Biochemist: Which surface does this 76-residue minibinder cover on the non-heme iron oxygenase ferredoxin subunit from Novosphingobium olei?

The target sequence is MAEWLDACGEDDLIAAGCLSVPVEGRLVALFRHDGSYYAMQGICTHGSATLTKGKFENGEVICPLHQGRFCVKTGEATGGPVWDDLKTYQVRAENGRILVQLG

The starting binder is NRIERYAREIAPVALDFFEEDPNLSDNEKRLFADAIVNFMIYESGKISEDELSEEEIEELKRAAAEIGIEAYKRRQ

The two are predicted to dock like this:
């Protein structure tokens, strides 16, 4: 069971809607959707593109490089030229902080 | 050399993150660059782990961060 690691402030994520943060040497993309939080790898699987620089709508993130679509709930590739799902992480809010579990 | 070539490919990705949060310290920017290098080697495999020693990986991290931080400062 991997440790729960501090990622960012809950208020910061609510205000931004999505954020990218380095957590223990990995880049994590965080999303708030329908009152819930989701965490996944911060870089698109198809190319070296920053997911949180892309479009985030209707529970999907759209990679800015090749318009690949990913479901933020599951990391599943849902459209475009992408074939590999994003790696997802468990996430929770505790004491005003967002925590992620990388393992 | 190939470390410099890789660093020049990674630095623009790091710069995107630096511009997203203009209040990052240089140390925080290094953490972003480190995470991007780790992704390229260990998650995506775009850089073969077998091609680089641990010392070369550390050199790559330093170079990517320096190029990205310098580029960010020029845009300010």
């Amino acid at each position: 069971m991997a440790e729960w690691l501090d990622a960012c402030g809950e208020d910061d994520l609510i205000a931004a809607g999505c954020l990218s943060v380095p957590v223990e040497g990995r880049l994590v993309a965080l999303f708030r959707h329908d009152g819930s939080y989701y965490a996944m790898q911060g870089i698109c699987t198809h190319g070296s593109a920053t997911l949180t620089k892309g479009k985030f709508e209707n529970g999907e993130v759209i990679c800015p490089l090749h318009q690949g679509r990913f479901c933020v709930k599951t990391g599943e590739a849902t459209g475009g030229p992408v074939w590999d799902d994003l790696k997802t992480y468990q996430v929770r809010a505790e004491n005003g902080r967002i925590l992620v579990q990388l393992g | 050399n190939r470390i410099e070539r890789y660093a020049r490919e990674i630095a623009p990705v790091a710069l995107d993150f630096f511009e997203e949060d203009p209040n990052l310290s240089d140390n925080e920017k290094r953490l972003f660059a480190d995470a991007i290098v780790n992704f390229m080697i260990y998650e995506s495999g775009k850089i073969s782990e077998d091609e680089l020693s641990e010392e070369e990986i550390e050199e790559l991290k330093r170079a990517a961060a320096e190029i990205g931080i310098e580029a960010y400062k020029r845009r300010q």

Structural biologist: It covers the strands bearing Ser20, Pro22 and Leu27, the loop around Ile43 and Ser48, and the helical Lys53, using mainly two helices. The effect of each sequence change is inferred by computation, so structures and outcomes alike are predicted rather than measured.

Biochemist: Does the F17M, L31F variant enhance binding?

Structural biologist: No, it reduces predicted binding. In the binder, Phe17 on the first helix rests against the target's Ser20, Leu27 and Thr50, and Leu31 on the second meets its Pro22. The variant has no reliable pose, and either substitution could be responsible.

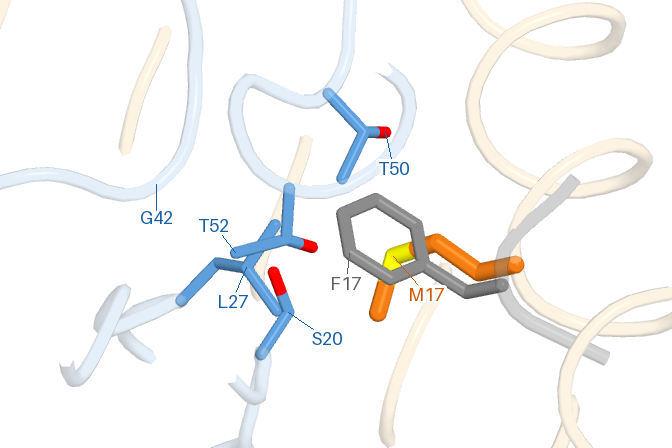
F17M, with the old side chain gray, the new one orange, and target residues including Ser20, Leu27 and Thr50 blue. Each close-up shows one of several predicted models, with close polar atoms joined by dashes; only those that persist from model to model count as bonds in the text.

Biochemist: Would ordering F32Y give me a better binder?

Structural biologist: No, a worse one is predicted. Phe32, on the second helix, lies against the target's Ser20, Val21, Pro22 and Leu27. This largely nonpolar patch may accommodate a hydroxyl poorly, though the tyrosine's placement is uncertain.

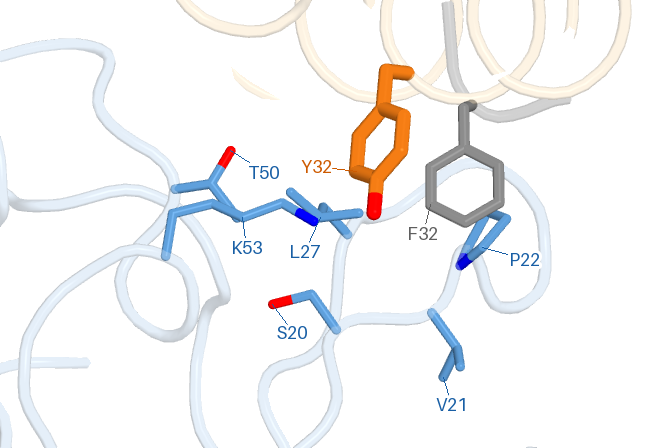
F32Y with target Ser20, Val21, Pro22, Leu27, Thr50 and Lys53.

Biochemist: Does F32Y together with E43N hurt or help?

Structural biologist: It hurts predicted binding. The binder's Glu43, on the second helix, only grazes target Arg26, and the variant's contacts cannot be trusted. F32Y is already unfavorable alone.

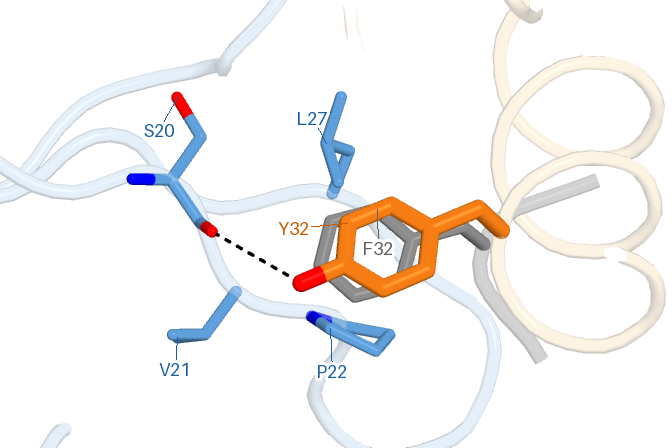
F32Y with target Ser20, Val21, Pro22 and Leu27.

Biochemist: Does E43N alone improve recognition?

Structural biologist: No, predicted recognition worsens. Removing a negative charge near target Arg26 may cost some attraction, but no dependable pose emerges to support that.

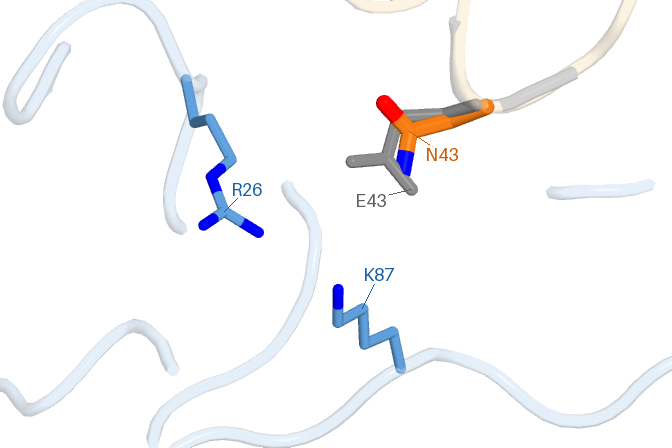
E43N laid onto the earlier design's pose, with target Arg26 and Lys87.

Biochemist: How would you categorise E20T with F39V?

Structural biologist: Affinity-reducing, by prediction. The binder's Glu20, on the first helix, hydrogen-bonds to target Thr52, while Phe39, on the second, leans on Ile43. Both replacements are shorter and β-branched, which helices tend to dislike, but the pose is too uncertain to assign blame.

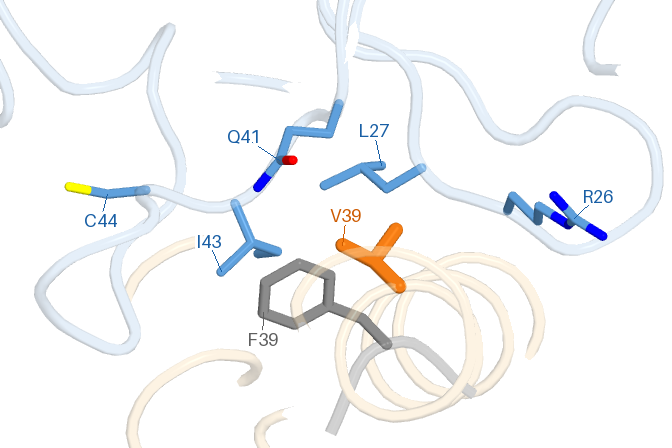
F39V with target Arg26, Leu27, Gln41, Ile43 and Cys44.

Biochemist: Does E20L with F39L enhance binding?

Structural biologist: No, computed binding falls. Leucine suits helices, but cannot make Glu20's hydrogen bond and offers target Ile43 less surface than phenylalanine. Either might matter, and the new contacts are unresolved.

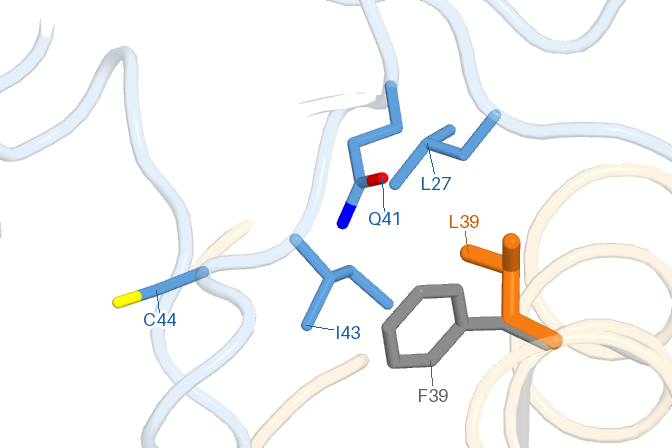
F39L laid onto the earlier design's pose, with target Leu27, Gln41, Ile43 and Cys44.

Biochemist: Would K46I give me a better binder?

Structural biologist: No, an equivalent one is expected. Lys46, in a binder loop, touches target Gly47. Isoleucine has no trustworthy placement, but the charge seems dispensable.

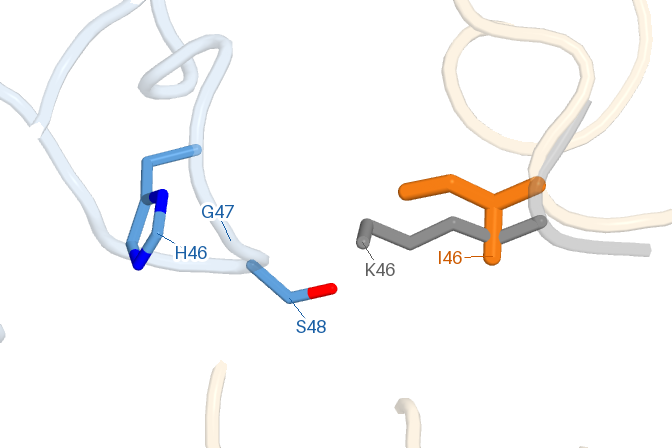
K46I with target His46, Gly47 and Ser48.

Biochemist: Does F17Y hurt or help?

Structural biologist: Neither, in the prediction. Tyrosine keeps the packing against target Ser20, Leu27 and Thr50, and adds hydrogen bonds to Thr50 and the Gly42 backbone. These may merely repay the cost of taking a hydroxyl out of water.

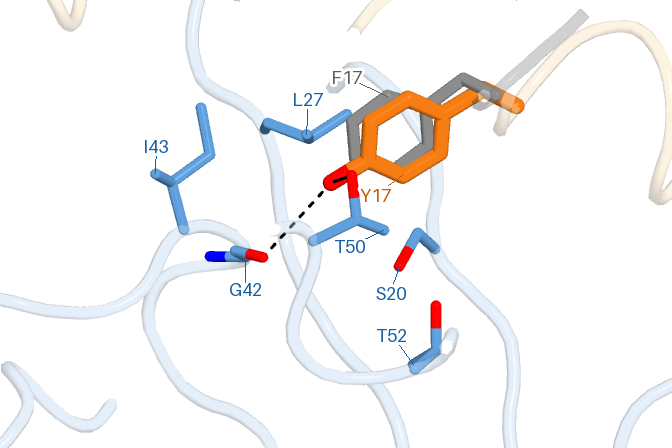
F17Y with target Ser20, Leu27, Gly42, Ile43, Thr50 and Thr52.

Biochemist: Does V13P with D16E improve recognition?

Structural biologist: No, modelled recognition worsens. On the binder's first helix, Val13 contacts target Ser48 and Asp16 contacts Lys53. Proline could distort that helix, but the substitutions come together and yield no credible pose. The starting design remains the incumbent.

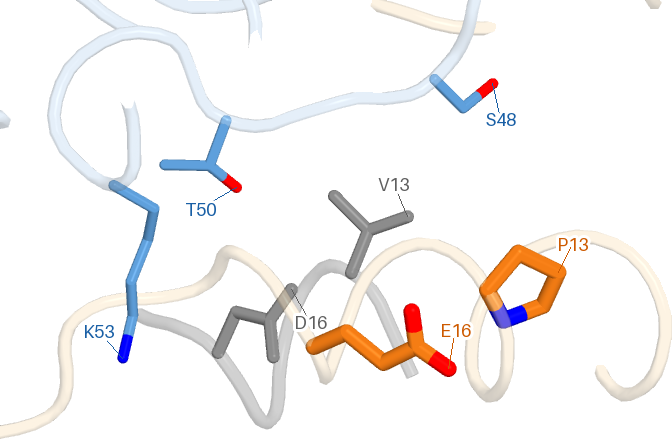
V13P and D16E laid onto the earlier design's pose, with target Ser48, Thr50 and Lys53.

Biochemist: How would you categorise F39D with K46I?

Structural biologist: Strongly affinity-enhancing, by prediction. Where Phe39 meets only target Ile43, Asp39 also contacts Arg26 and Leu27 and hydrogen-bonds to the Leu27 backbone. Ile46 reaches Ser48 as well as Gly47. Elsewhere, the binder's Glu20 trades Thr52 for a salt bridge to Lys53, Phe17 gains Lys53, Ala35 gains Pro22, and Phe32 loses Ser20.

Since K46I alone is neutral, I suspect the aspartate, whose carboxylate suits a backbone NH, though the two may cooperate. Both carry forward in the new incumbent.

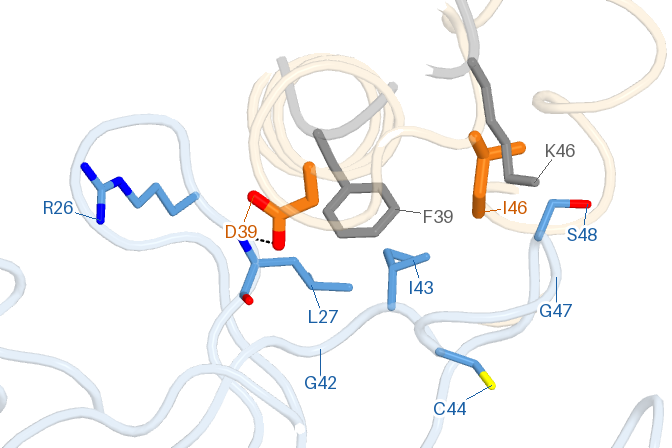
F39D and K46I with target residues including Arg26, Leu27, Ile43, Gly47 and Ser48.

Biochemist: Does E43N enhance binding in this background?

Structural biologist: Yes, it enhances predicted binding. The incumbent's Glu43 forms salt bridges with target Arg26 and Lys87, whereas Asn43 lies against Gln41 and hydrogen-bonds to Tyr89. Asp39 gains a hydrogen bond to the target's Gly42 backbone, and binder Tyr42 and Val13 pick up Arg26 and Ser48 respectively. Asp39 lets go of Arg26, and Ile46 of Ser48.

The shorter, neutral side chain may let the helix seat better around Asp39, which would explain why the same substitution is unfavorable in the starting design. This variant becomes the incumbent.

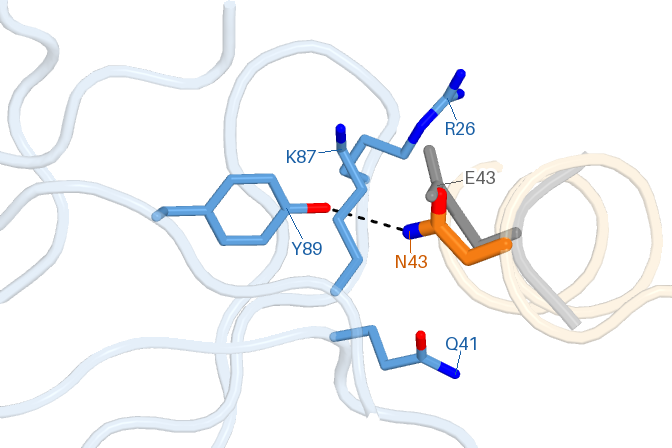
E43N with target Arg26, Gln41, Lys87 and Tyr89.

Biochemist: Would ordering E20R give me a better binder?

Structural biologist: No, a worse one is expected. Glu20's salt bridge to target Lys53 gives way to two positive charges close together, and repulsion is the likely cost. Binder Phe17 also loses Lys53, although Asp16 gains it.

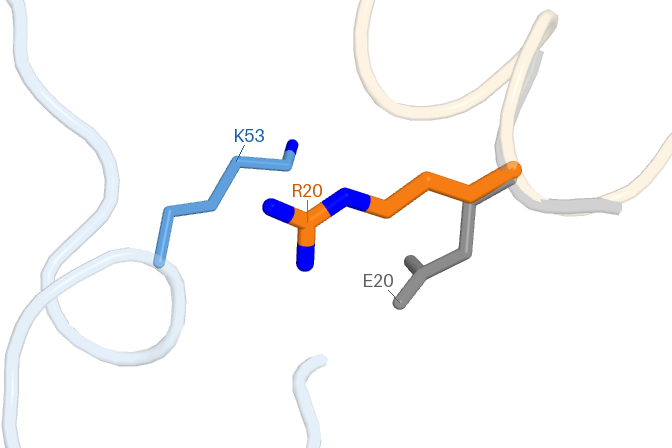
E20R with target Lys53.

Biochemist: Does L31K hurt or help?

Structural biologist: Neither, as modelled. Lysine contacts target Pro22 just as leucine does, presumably through its hydrocarbon stem with the charge left in water. The incumbent keeps Leu31.

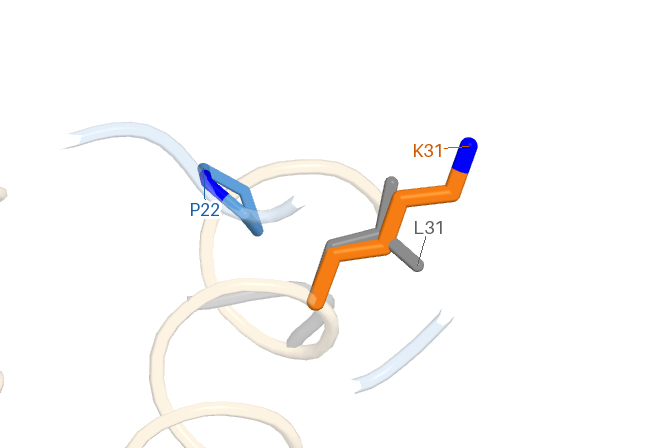
L31K with target Pro22.

Biochemist: Does F17A with D39E improve recognition?

Structural biologist: No, predicted recognition worsens sharply. Ala17 holds none of phenylalanine's contacts with target Ser20, Leu27, Thr50 and Lys53. The longer Glu39 keeps the Leu27 backbone hydrogen bond and touches Arg26, but loses the bond to Gly42. The binder's Glu20 salt bridge and Tyr42 contact also go, while Asp16 gains Lys53 and Phe32 gains Ser20. Lost packing and excess length are both plausible causes, and I cannot separate them.

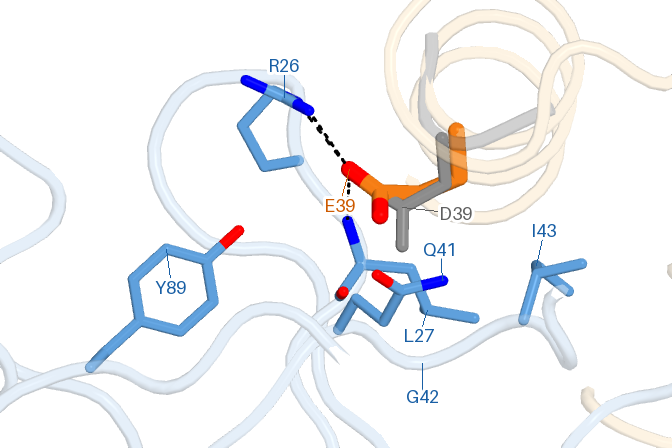
D39E with target Arg26, Leu27, Gln41, Gly42, Ile43 and Tyr89.

Biochemist: How would you categorise D39N?

Structural biologist: Affinity-reducing, by prediction. Asparagine hydrogen-bonds to the target's Gly42 and Ile43 backbone but leaves Leu27 entirely, and binder Tyr42 loses Arg26. The size hardly changes, so the site probably prefers aspartate's charge and two acceptor oxygens.

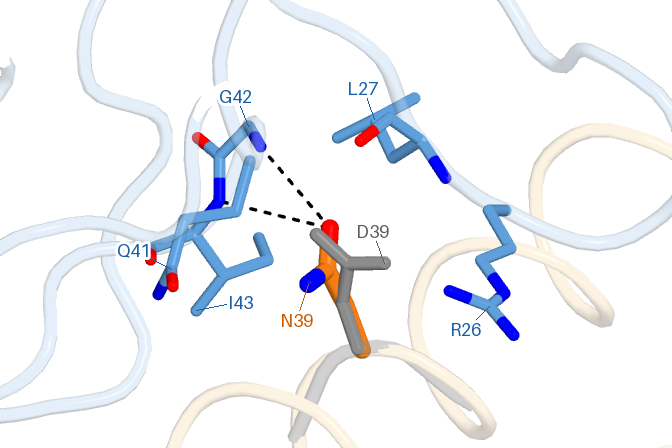
D39N with target Arg26, Leu27, Gln41, Gly42 and Ile43.

Biochemist: Does V13H with F32L enhance binding?

Structural biologist: No, it greatly reduces predicted binding. His13 keeps valine's contact with target Ser48 and adds a hydrogen bond to its backbone, and binder Ile46 regains Ser48. But Leu32 retains only Pro22, giving up Val21 and Leu27, and binder Leu31 slips off Pro22. Thinner hydrophobic packing is a plausible cause, though the histidine may contribute.

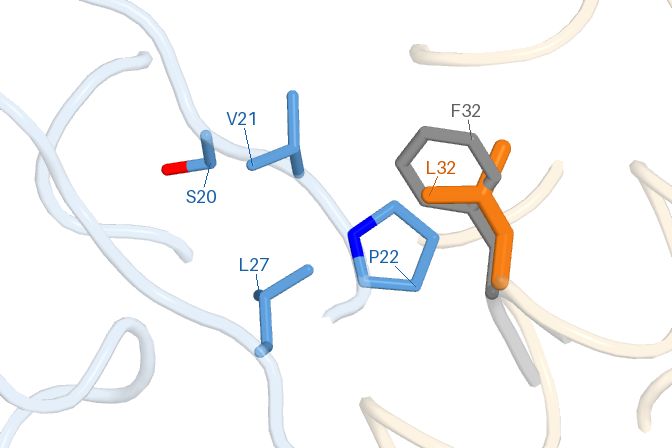
F32L with target Ser20, Val21, Pro22 and Leu27.

Biochemist: Which design comes out best overall?

Structural biologist: The incumbent carrying F39D, E43N and K46I. Its interface is confidently modelled, and its predicted binding is far better than the starting design's.

Its sequence is NRIERYAREIAPVALDFFEEDPNLSDNEKRLFADAIVNDMIYNSGIISEDELSEEEIEELKRAAAEIGIEAYKRRQ

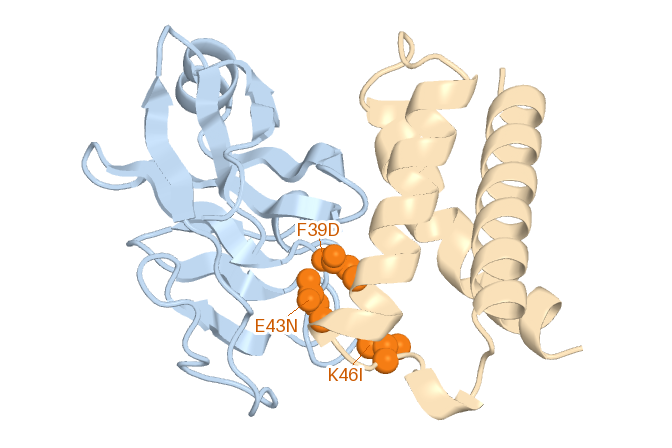
The final complex, with the target pale blue, the binder pale orange, and side chains that differ from the start as orange spheres.

Biochemist: What does this target want from a binder?

Structural biologist: The predictions favor aromatic packing beside a polar anchor. The binder's Phe17 and Phe32 both meet target Leu27, with Phe17 extending to Ser20, Thr50 and Lys53, and Phe32 to Val21 and Pro22. Tyrosine is tolerated at 17 but disfavored at 32. Shrinking either ring looks risky, although that evidence comes from paired substitutions.

At binder position 39, they favor aspartate, bridging the target's Leu27 and Gly42 backbone, over asparagine. With Asp39 and Ile46 present, position 43 prefers asparagine, reaching Gln41 and Tyr89, to glutamate. The binder's Asn38 and Ser44 add hydrogen bonds to the target backbone, though neither is varied. Position 20 is best left acidic, avoiding a positive charge opposite target Lys53, while positions 31 and 46 appear more forgiving, each accepting either lysine or a branched hydrophobic side chain.